Substitutions in a nanobody against a type 1 glutamine amidotransferase

The target, a type 1 glutamine amidotransferase from Polycladospora coralii: MSKPLRIHYVQHVPFEGLGAIEHWAHAYQHRLSSTPMYETVHHFPNIADIDWLIVMGGPMGVSDDAVYPWLKAEKDFIRKAIDADKKVLGICLGSQLIADVLGAKVYRGEEKEIGWFPIIQTQEAIQDPIFKGLPTEMNVFHWHGDVAEVPTNAVCLATSPGCPNQIFRYGEHVWGLQFHFEMTEKTIQALIKNCAQDLAEPGRFMMNAIEIQHQAKNNLLDNQKWLYHLLHQMAIRS

The starting nanobody: QVQLVESGGGLVQVGGSLRLSCVVSGSVSIIPIMGWYRQAPGKRREMVADILISGRTFYAGSVKGRFTISRDNAKKTSYLQMNNVKPEDTGVYYCRLISRSIYWGQGTQVTVSS

Structure prediction before any mutation:
């Protein structure tokens, strides 16, 4: 078992928390702290006091600083964590925020992805020991319309027909996942409840709420196993 | 140093068939996703079909049931079989692949005439 880590997470809305990541962190006795951006006062810890920054998803756009001024402080905190060579993981909006901080463009993709659809490992991922034992094609949960370019000097590790940059890694310790490995049945239900308007548009990578919940029964256990593998590998990486 | 070479475009009569090919060469050994896009005059480039390395396929609604995408992984080649073509299928067809980056071919013209 790796040594316990001090994991700090940034959460943008009440219904997009750590999900399955929280269960994994408790199982390995990692210490959790958070900055809930949906509260009126935002406190970020000193970078020296954390080992791993996790940035969760949310409905905001990366460039919504005029509407959400706290995005500027959040981006600055992410940059400081990266510059201090801390572990950094972004999920959905969090991955886009990391990409933006690294100078990559974030833009509206040609096609939304909402529901259970495949991502495929690139050649770089197949050669990466972290991905050993993971399937080259994984059916994962998506809920996004914006996409990020792969940052300069980062490596693309997974792709999908609707989003070329599903997983990127910058250096040894910075990771972005455009999809949602962290979901549980409860968090999916909450996302459907709070973001139902996103399901109104037709598209080849769109599922309705009933289909999403049916497919969750088929996919969640494998996704949690794959998530825990990646989190463990990221945690032990020096 | 990745090159995509399309072939098989040309003139085809309404209701006819045409087969497009895209050969990938250069420093890429694994191609997770291959696909075809098209652009009609004055319109945006649109997806036609994608095929994953596993063989799983995705189609635009406008071509489903008429077009078939396939791939030969050993030859690093994708094929688009276009059957029962319609005037609205006219356009420049681009091969696309996703590996380290997105790569595009130069395009091949398909013209459907009555």
């Amino acid at each position: 078992m790796s040594k316990p880590l001090r994991i700090h997470y940034v959460q943008h809305v009440p219904f997009e928390g750590l999900g399955a990541i929280e269960h994994w962190a408790h199982a390995y006795q990692h210490r959790l702290s958070s900055t809930p951006m949906y509260e009126t006062v935002h406190h970020f810890p000193n970078i020296a006091d954390i080992d791993w920054l996790i940035v969760m998803g949310g409905p905001m756009g990366v460039s919504d600083d005029a509407v959400y001024p706290w995005l500027k402080a959040e981006k600055d905190f992410i940059r400081k964590a990266i510059d201090a060579d801390k572990k950094v993981l972004g999920i959905c909006l969090g991955s886009q925020l990391i990409a933006d901080v690294l100078g990559a463009k974030v833009y509206r993709g040609e096609e939304k992805e909402i529901g259970w659809f495949p991502i495929i490992q690139t050649q770089e991922a197949i050669q990466d020991p972290i991905f050993k034992g993971l399937p080259t094609e994984m059916n994962v949960f998506h809920w996004h319309g914006d996409v990020a370019e792969v940052p300069t000097n980062a490596v693309c590790l997974a792709t999908s027909p609707g989003c070329p940059n599903q997983i990127f890694r910058y250096g040894e310790h910075v990771w972005g996942l455009q999809f949602h490995f962290e979901m549980t049945e409860k968090t999916i239900q909450a996302l459907i409840k709070n973001c139902a308007q996103d399901l109104a548009e037709p598209g080849r990578f769109m599922m309705n709420a009933i289909e999403i919940q049916h497919q969750a029964k088929n996919n969640l256990l494998d996704n949690q196993k794959w998530l825990y593998h990646l989190l463990h590998q990221m945690a032990i990486r020096s | 140093q990745v090159q995509l070479v399309e072939s098989g475009g040309g003139l085809v009569q309404v209701g006819g068939s045409l087969r497009l090919s895209c050969v990938v060469s250069g420093s890429v050994s694994i191609i997770p996703i291959m696909g075809w896009y098209r652009q009609a005059p004055g319109k945006r480039r649109e997806m036609v079909a994608d095929i994953l390395i596993s063989g799983r396929t995705f189609y635009a609604g406008s071509v489903k049931g008429r077009f078939t995408i396939s791939r030969d992984n050993a030859k690093k080649t994708s094929y688009l079989q276009m059957n029962n073509v319609k005037p609205e299928d006219t356009g420049v067809y681009y091969c696309r692949l996703i590996s380290r980056s997105i790569y595009w071919g130069q395009g091949t013209q398909v013209t459907v005439s009555s």

The site combined strand residues P118, I120, E137 and T159 of the target with loop residues P161, P164, R204 and F205. Alongside lay a helical stretch carrying Q123, E124 and I126. Numbering runs sequentially along each chain and follows no antibody scheme. Every structure and binding outcome here was computed, and none was measured. Each trial was built on the baseline, the best design up to that point.

The first trial changed L to D at position 52 in the binder's CDR2, where the leucine lay against target P118, I120 and P161. The prediction was that binding went down. The variant had no reliable pose, probably because a carboxylate is costly to bury among nonpolar side chains.

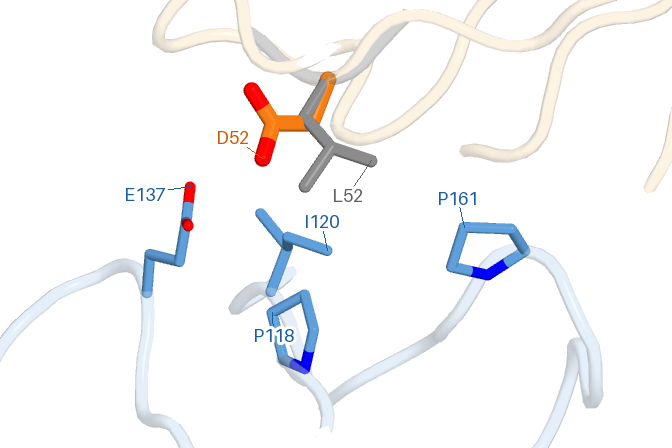
L to D at 52, laid onto the earlier pose near P118, I120 and P161, with the old side chain gray, the new one orange and target residues blue. Here and below, any dashes link polar atoms that lie close in one sampled model; a bond that most other predictions lack is treated as absent in the text.

Next came S to Y at 54 and F to V at 58, both in CDR2. The serine hydrogen-bonded to target E137, and the phenylalanine touched P118, P161 and F205. Given this pair, the model expected diminished binding. It could not place the variant with confidence. Tyrosine may have been too bulky or valine too small, but the two effects could not be separated.

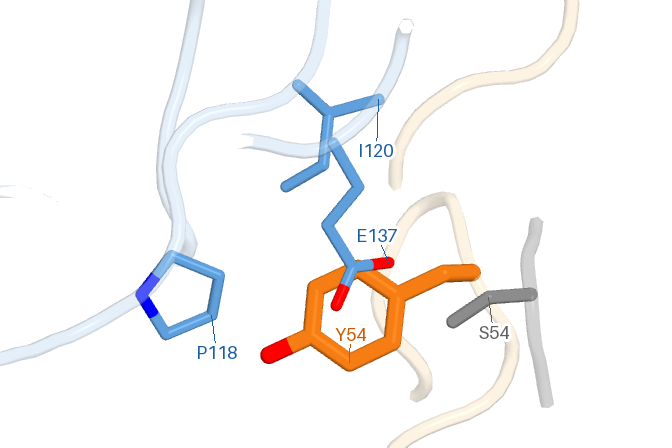
S to Y at 54, laid onto the earlier pose near target P118, I120 and E137.

F to K at 58 then replaced that same ring on its own. Set against the baseline, the variant was a weaker predicted binder. Again no dependable pose emerged. Lysine lacks a flat face to lay against prolines, and its charge may have been unwelcome near target R204.

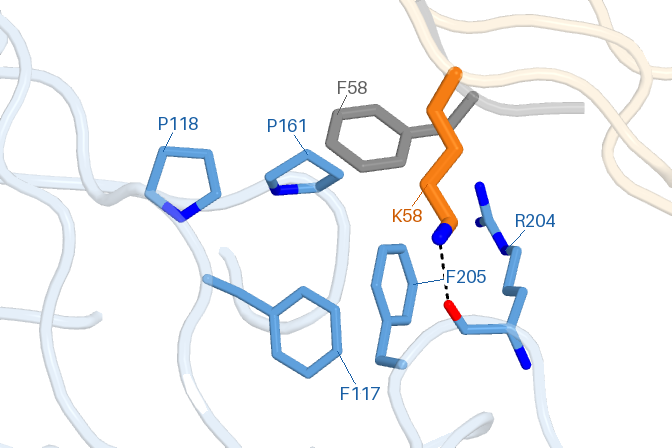
F to K at 58, with target P118, P161, R204 and F205.

The fourth trial combined L to Y at 52, in the nonpolar patch, with R to A at 100 in CDR3, where the arginine formed a salt bridge with target E124. With these substitutions the modelled complex weakened. Its pose was uncertain, and either crowding at 52 or the loss of a partner for E124 could have been responsible.

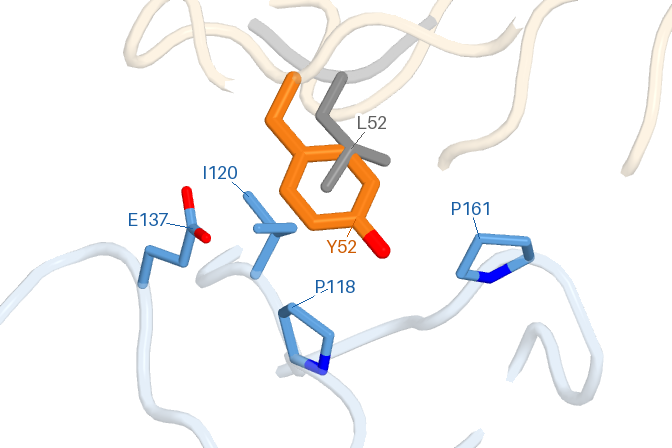
L to Y at 52, with target P118, I120, E137 and P161.

R to L at 100 altered only the residue facing E124. Carrying it, the binder was predicted to be impaired. No convincing pose was found, but leucine cannot hydrogen-bond to a carboxylate, which suggested that this position needed a polar group.

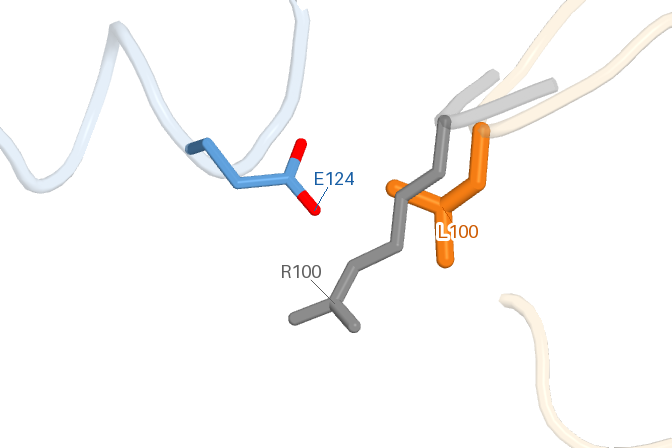
R to L at 100, beside target E124.

In CDR1, I to V at 33 shortened a side chain that touched target I120, T159, S160 and P161. Here the computed binding went up. Valine kept only the contact with P161, so the contacts did not explain the gain, though a slightly smaller nonpolar group may have fitted more easily. This became the baseline.

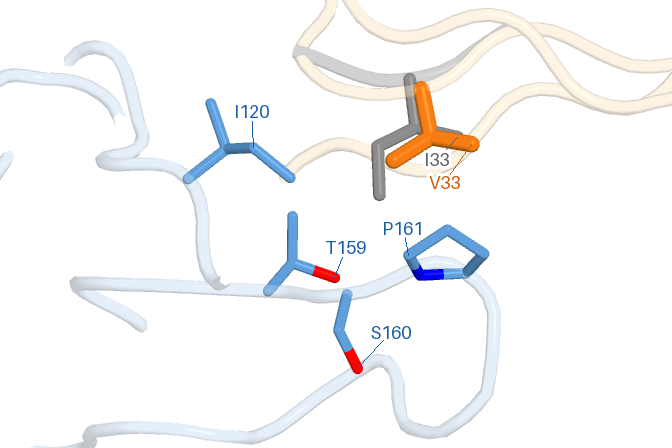
I to V at 33, with target I120, T159, S160 and P161.

Also in CDR1, I to Y at 30 replaced a residue resting on the target helix at Q123 and I126. The model expected greatly improved binding. Tyrosine retained both contacts, added T122 and hydrogen-bonded to the backbone of Q121. Its ring probably covered more surface while its hydroxyl anchored it to the main chain. Y30 joined V33 in the baseline.

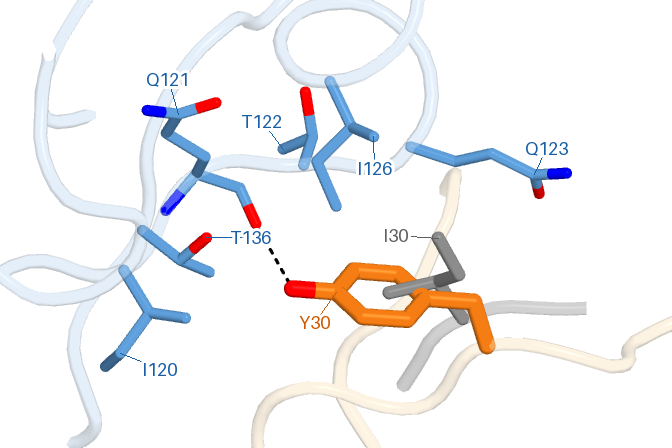
I to Y at 30, with target Q121, T122, Q123 and I126.

The eighth trial paired Y to F at 30, removing that hydroxyl, with F to S at 58, removing the ring against target P118, P161 and F205. This variant was predicted to bind far more weakly than the baseline. F30 still touched T122, Q123 and I126 but lacked the bond to Q121, while S58 traded its packing for a hydrogen bond to R204. Both losses plausibly contributed, in unknown proportion.

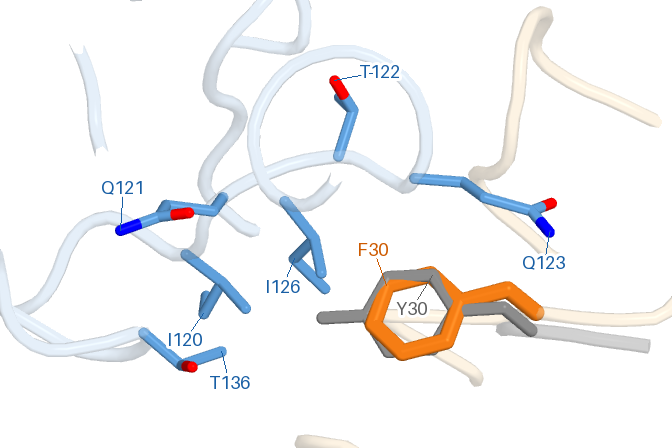
Y to F at 30, with target Q121, T122, Q123 and I126.

F to W at 58 enlarged the ring on the prolines, and R to S at 100 replaced the salt-bridging arginine in the same trial. The modelled complex held about as well as before. Tryptophan kept the phenylalanine's contacts and also reached target R204, and serine hydrogen-bonded to E124. Each seemed to preserve the necessary chemistry, although opposing effects could have cancelled. Neither was carried forward from this trial.

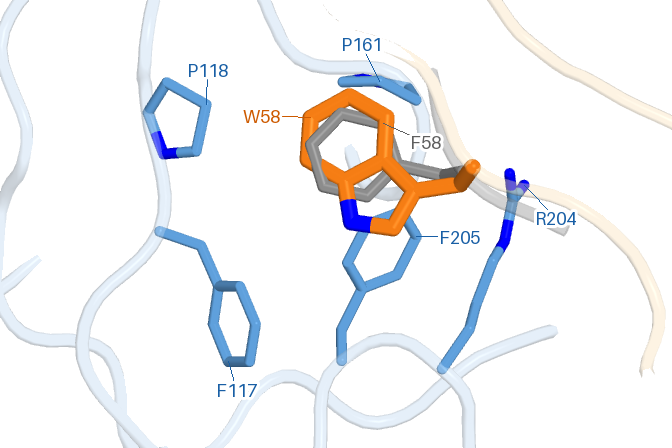
F to W at 58, with target P118, P161, R204 and F205.

The tenth trial made D to F at 50 and S to N at 54, both in CDR2. The aspartate touched target P161 and formed a salt bridge with R204, and the serine bonded to E137. Carrying both substitutions, the binder was severely impaired in predicted binding. N54 kept the bond to E137, whereas F50 lay against P161 and F205 with no salt bridge. The binder's L52 and F58 also lost P161, and its R56 lost P118. I suspect the ring both removed a charge pair and displaced its neighbours, though it was not tested alone.

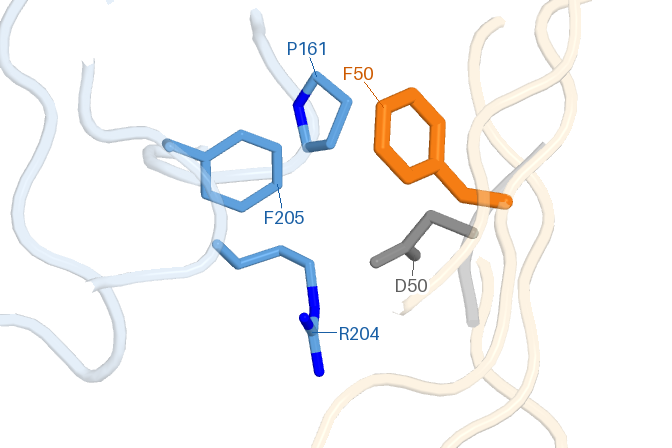
D to F at 50, with target P161, R204 and F205.

D to M at 50 and R to K at 100 then changed the partners of target R204 and E124 together. Computed binding fell sharply. Lysine preserved its salt bridge, but methionine touched only P161. Elsewhere, the binder's V33 and R96 lost contact with P161 and its I98 with P164, while R96 gained a salt bridge to target E110. The missing aspartate was again the likelier cause, without being isolated.

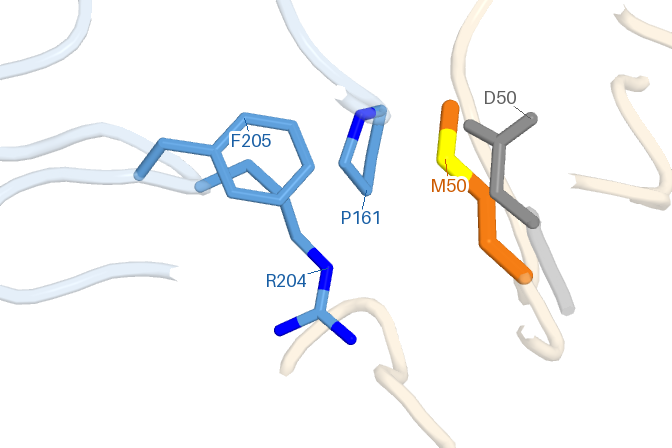
D to M at 50, with target P161, R204 and F205.

Y to L at 30 replaced only the tyrosine that lay on the helix and bonded to target Q121. The model expected much poorer binding. Leucine still reached T122, Q123 and I126, so touching those residues was apparently not enough. The advantage seemed to lie in tyrosine's backbone hydrogen bond, perhaps helped by its ring.

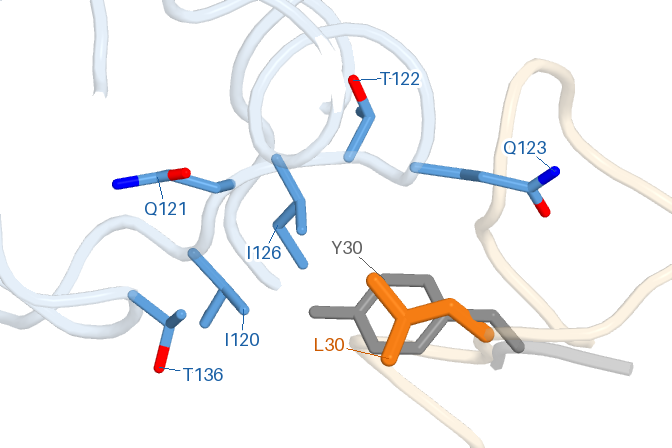
Y to L at 30, with target Q121, T122, Q123 and I126.

V to N at 33 put an amide where valine met target P161. Against the baseline, this was a far weaker predicted binder. It had no trustworthy pose. Asparagine is close to valine in size, so the likely problem was a polar group in nonpolar surroundings.

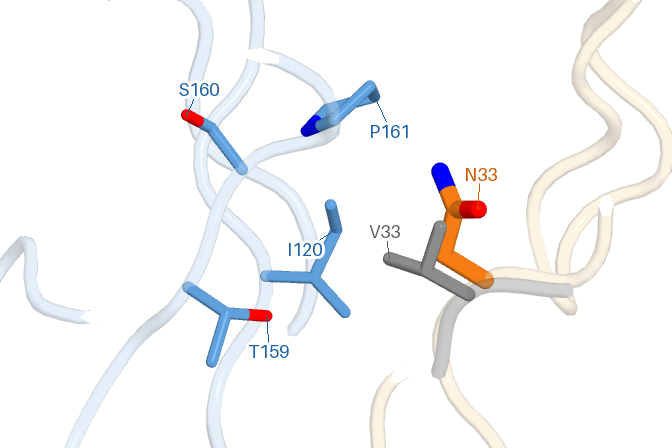
V to N at 33, with target I120, T159, S160 and P161.

The fourteenth trial combined V to I at 28, a CDR1 position with no stable target contact, and R to S at 100, opposite target E124. With this pair the modelled complex strengthened. I28 made no stable contact either, S100 hydrogen-bonded to E124, and the binder's R56 lost a salt bridge to E137. These contacts did not account for the gain, and neither substitution could be credited alone. Both were kept.

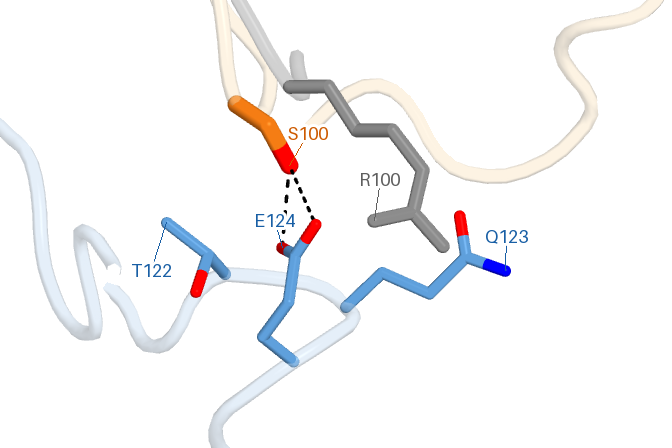
R to S at 100, with target T122, Q123 and E124.

That design was the best overall, carrying I28, Y30, V33 and S100. It was predicted to bind far better than the start, with a confidently modelled interface.

Its sequence: QVQLVESGGGLVQVGGSLRLSCVVSGSISYIPVMGWYRQAPGKRREMVADILISGRTFYAGSVKGRFTISRDNAKKTSYLQMNNVKPEDTGVYYCRLISSSIYWGQGTQVTVSS

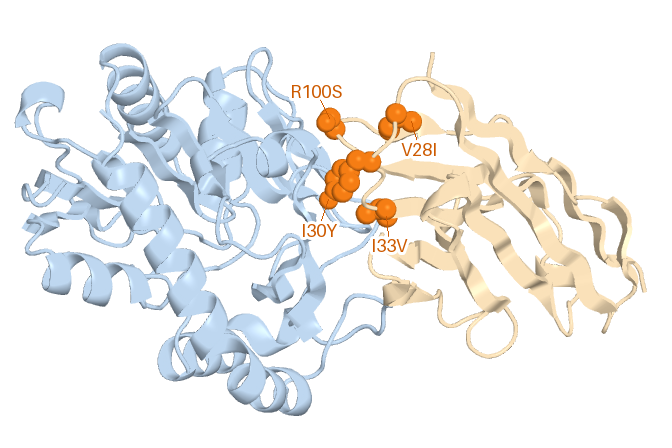
The final complex, target pale blue and binder pale orange, with side chains that differ from the start as orange spheres.

For this target, the predictions favor a nonpolar centre over P118, I120 and P161, supplied by the binder's valine at 33, leucine at 52 and an aromatic ring at 58, either phenylalanine or apparently tryptophan. Binder residues P32, I98 and I102 extended that surface toward target T159 and P164, but were never varied. The largest predicted gain came from tyrosine at 30, lying on the helix and bonding to the backbone of Q121.

Around that centre, the predictions favor aspartate at 50 for target R204, a small hydrogen-bonding residue at 54 for E137, and a polar residue at 100 for E124, where serine sufficed. They argue against charges or an amide at the tested central positions, against giving up the ring at 58 or the tyrosine at 30, and against nonpolar residues at 50 or 100. The evidence at 50 and 54 is less direct, since it came only from paired substitutions.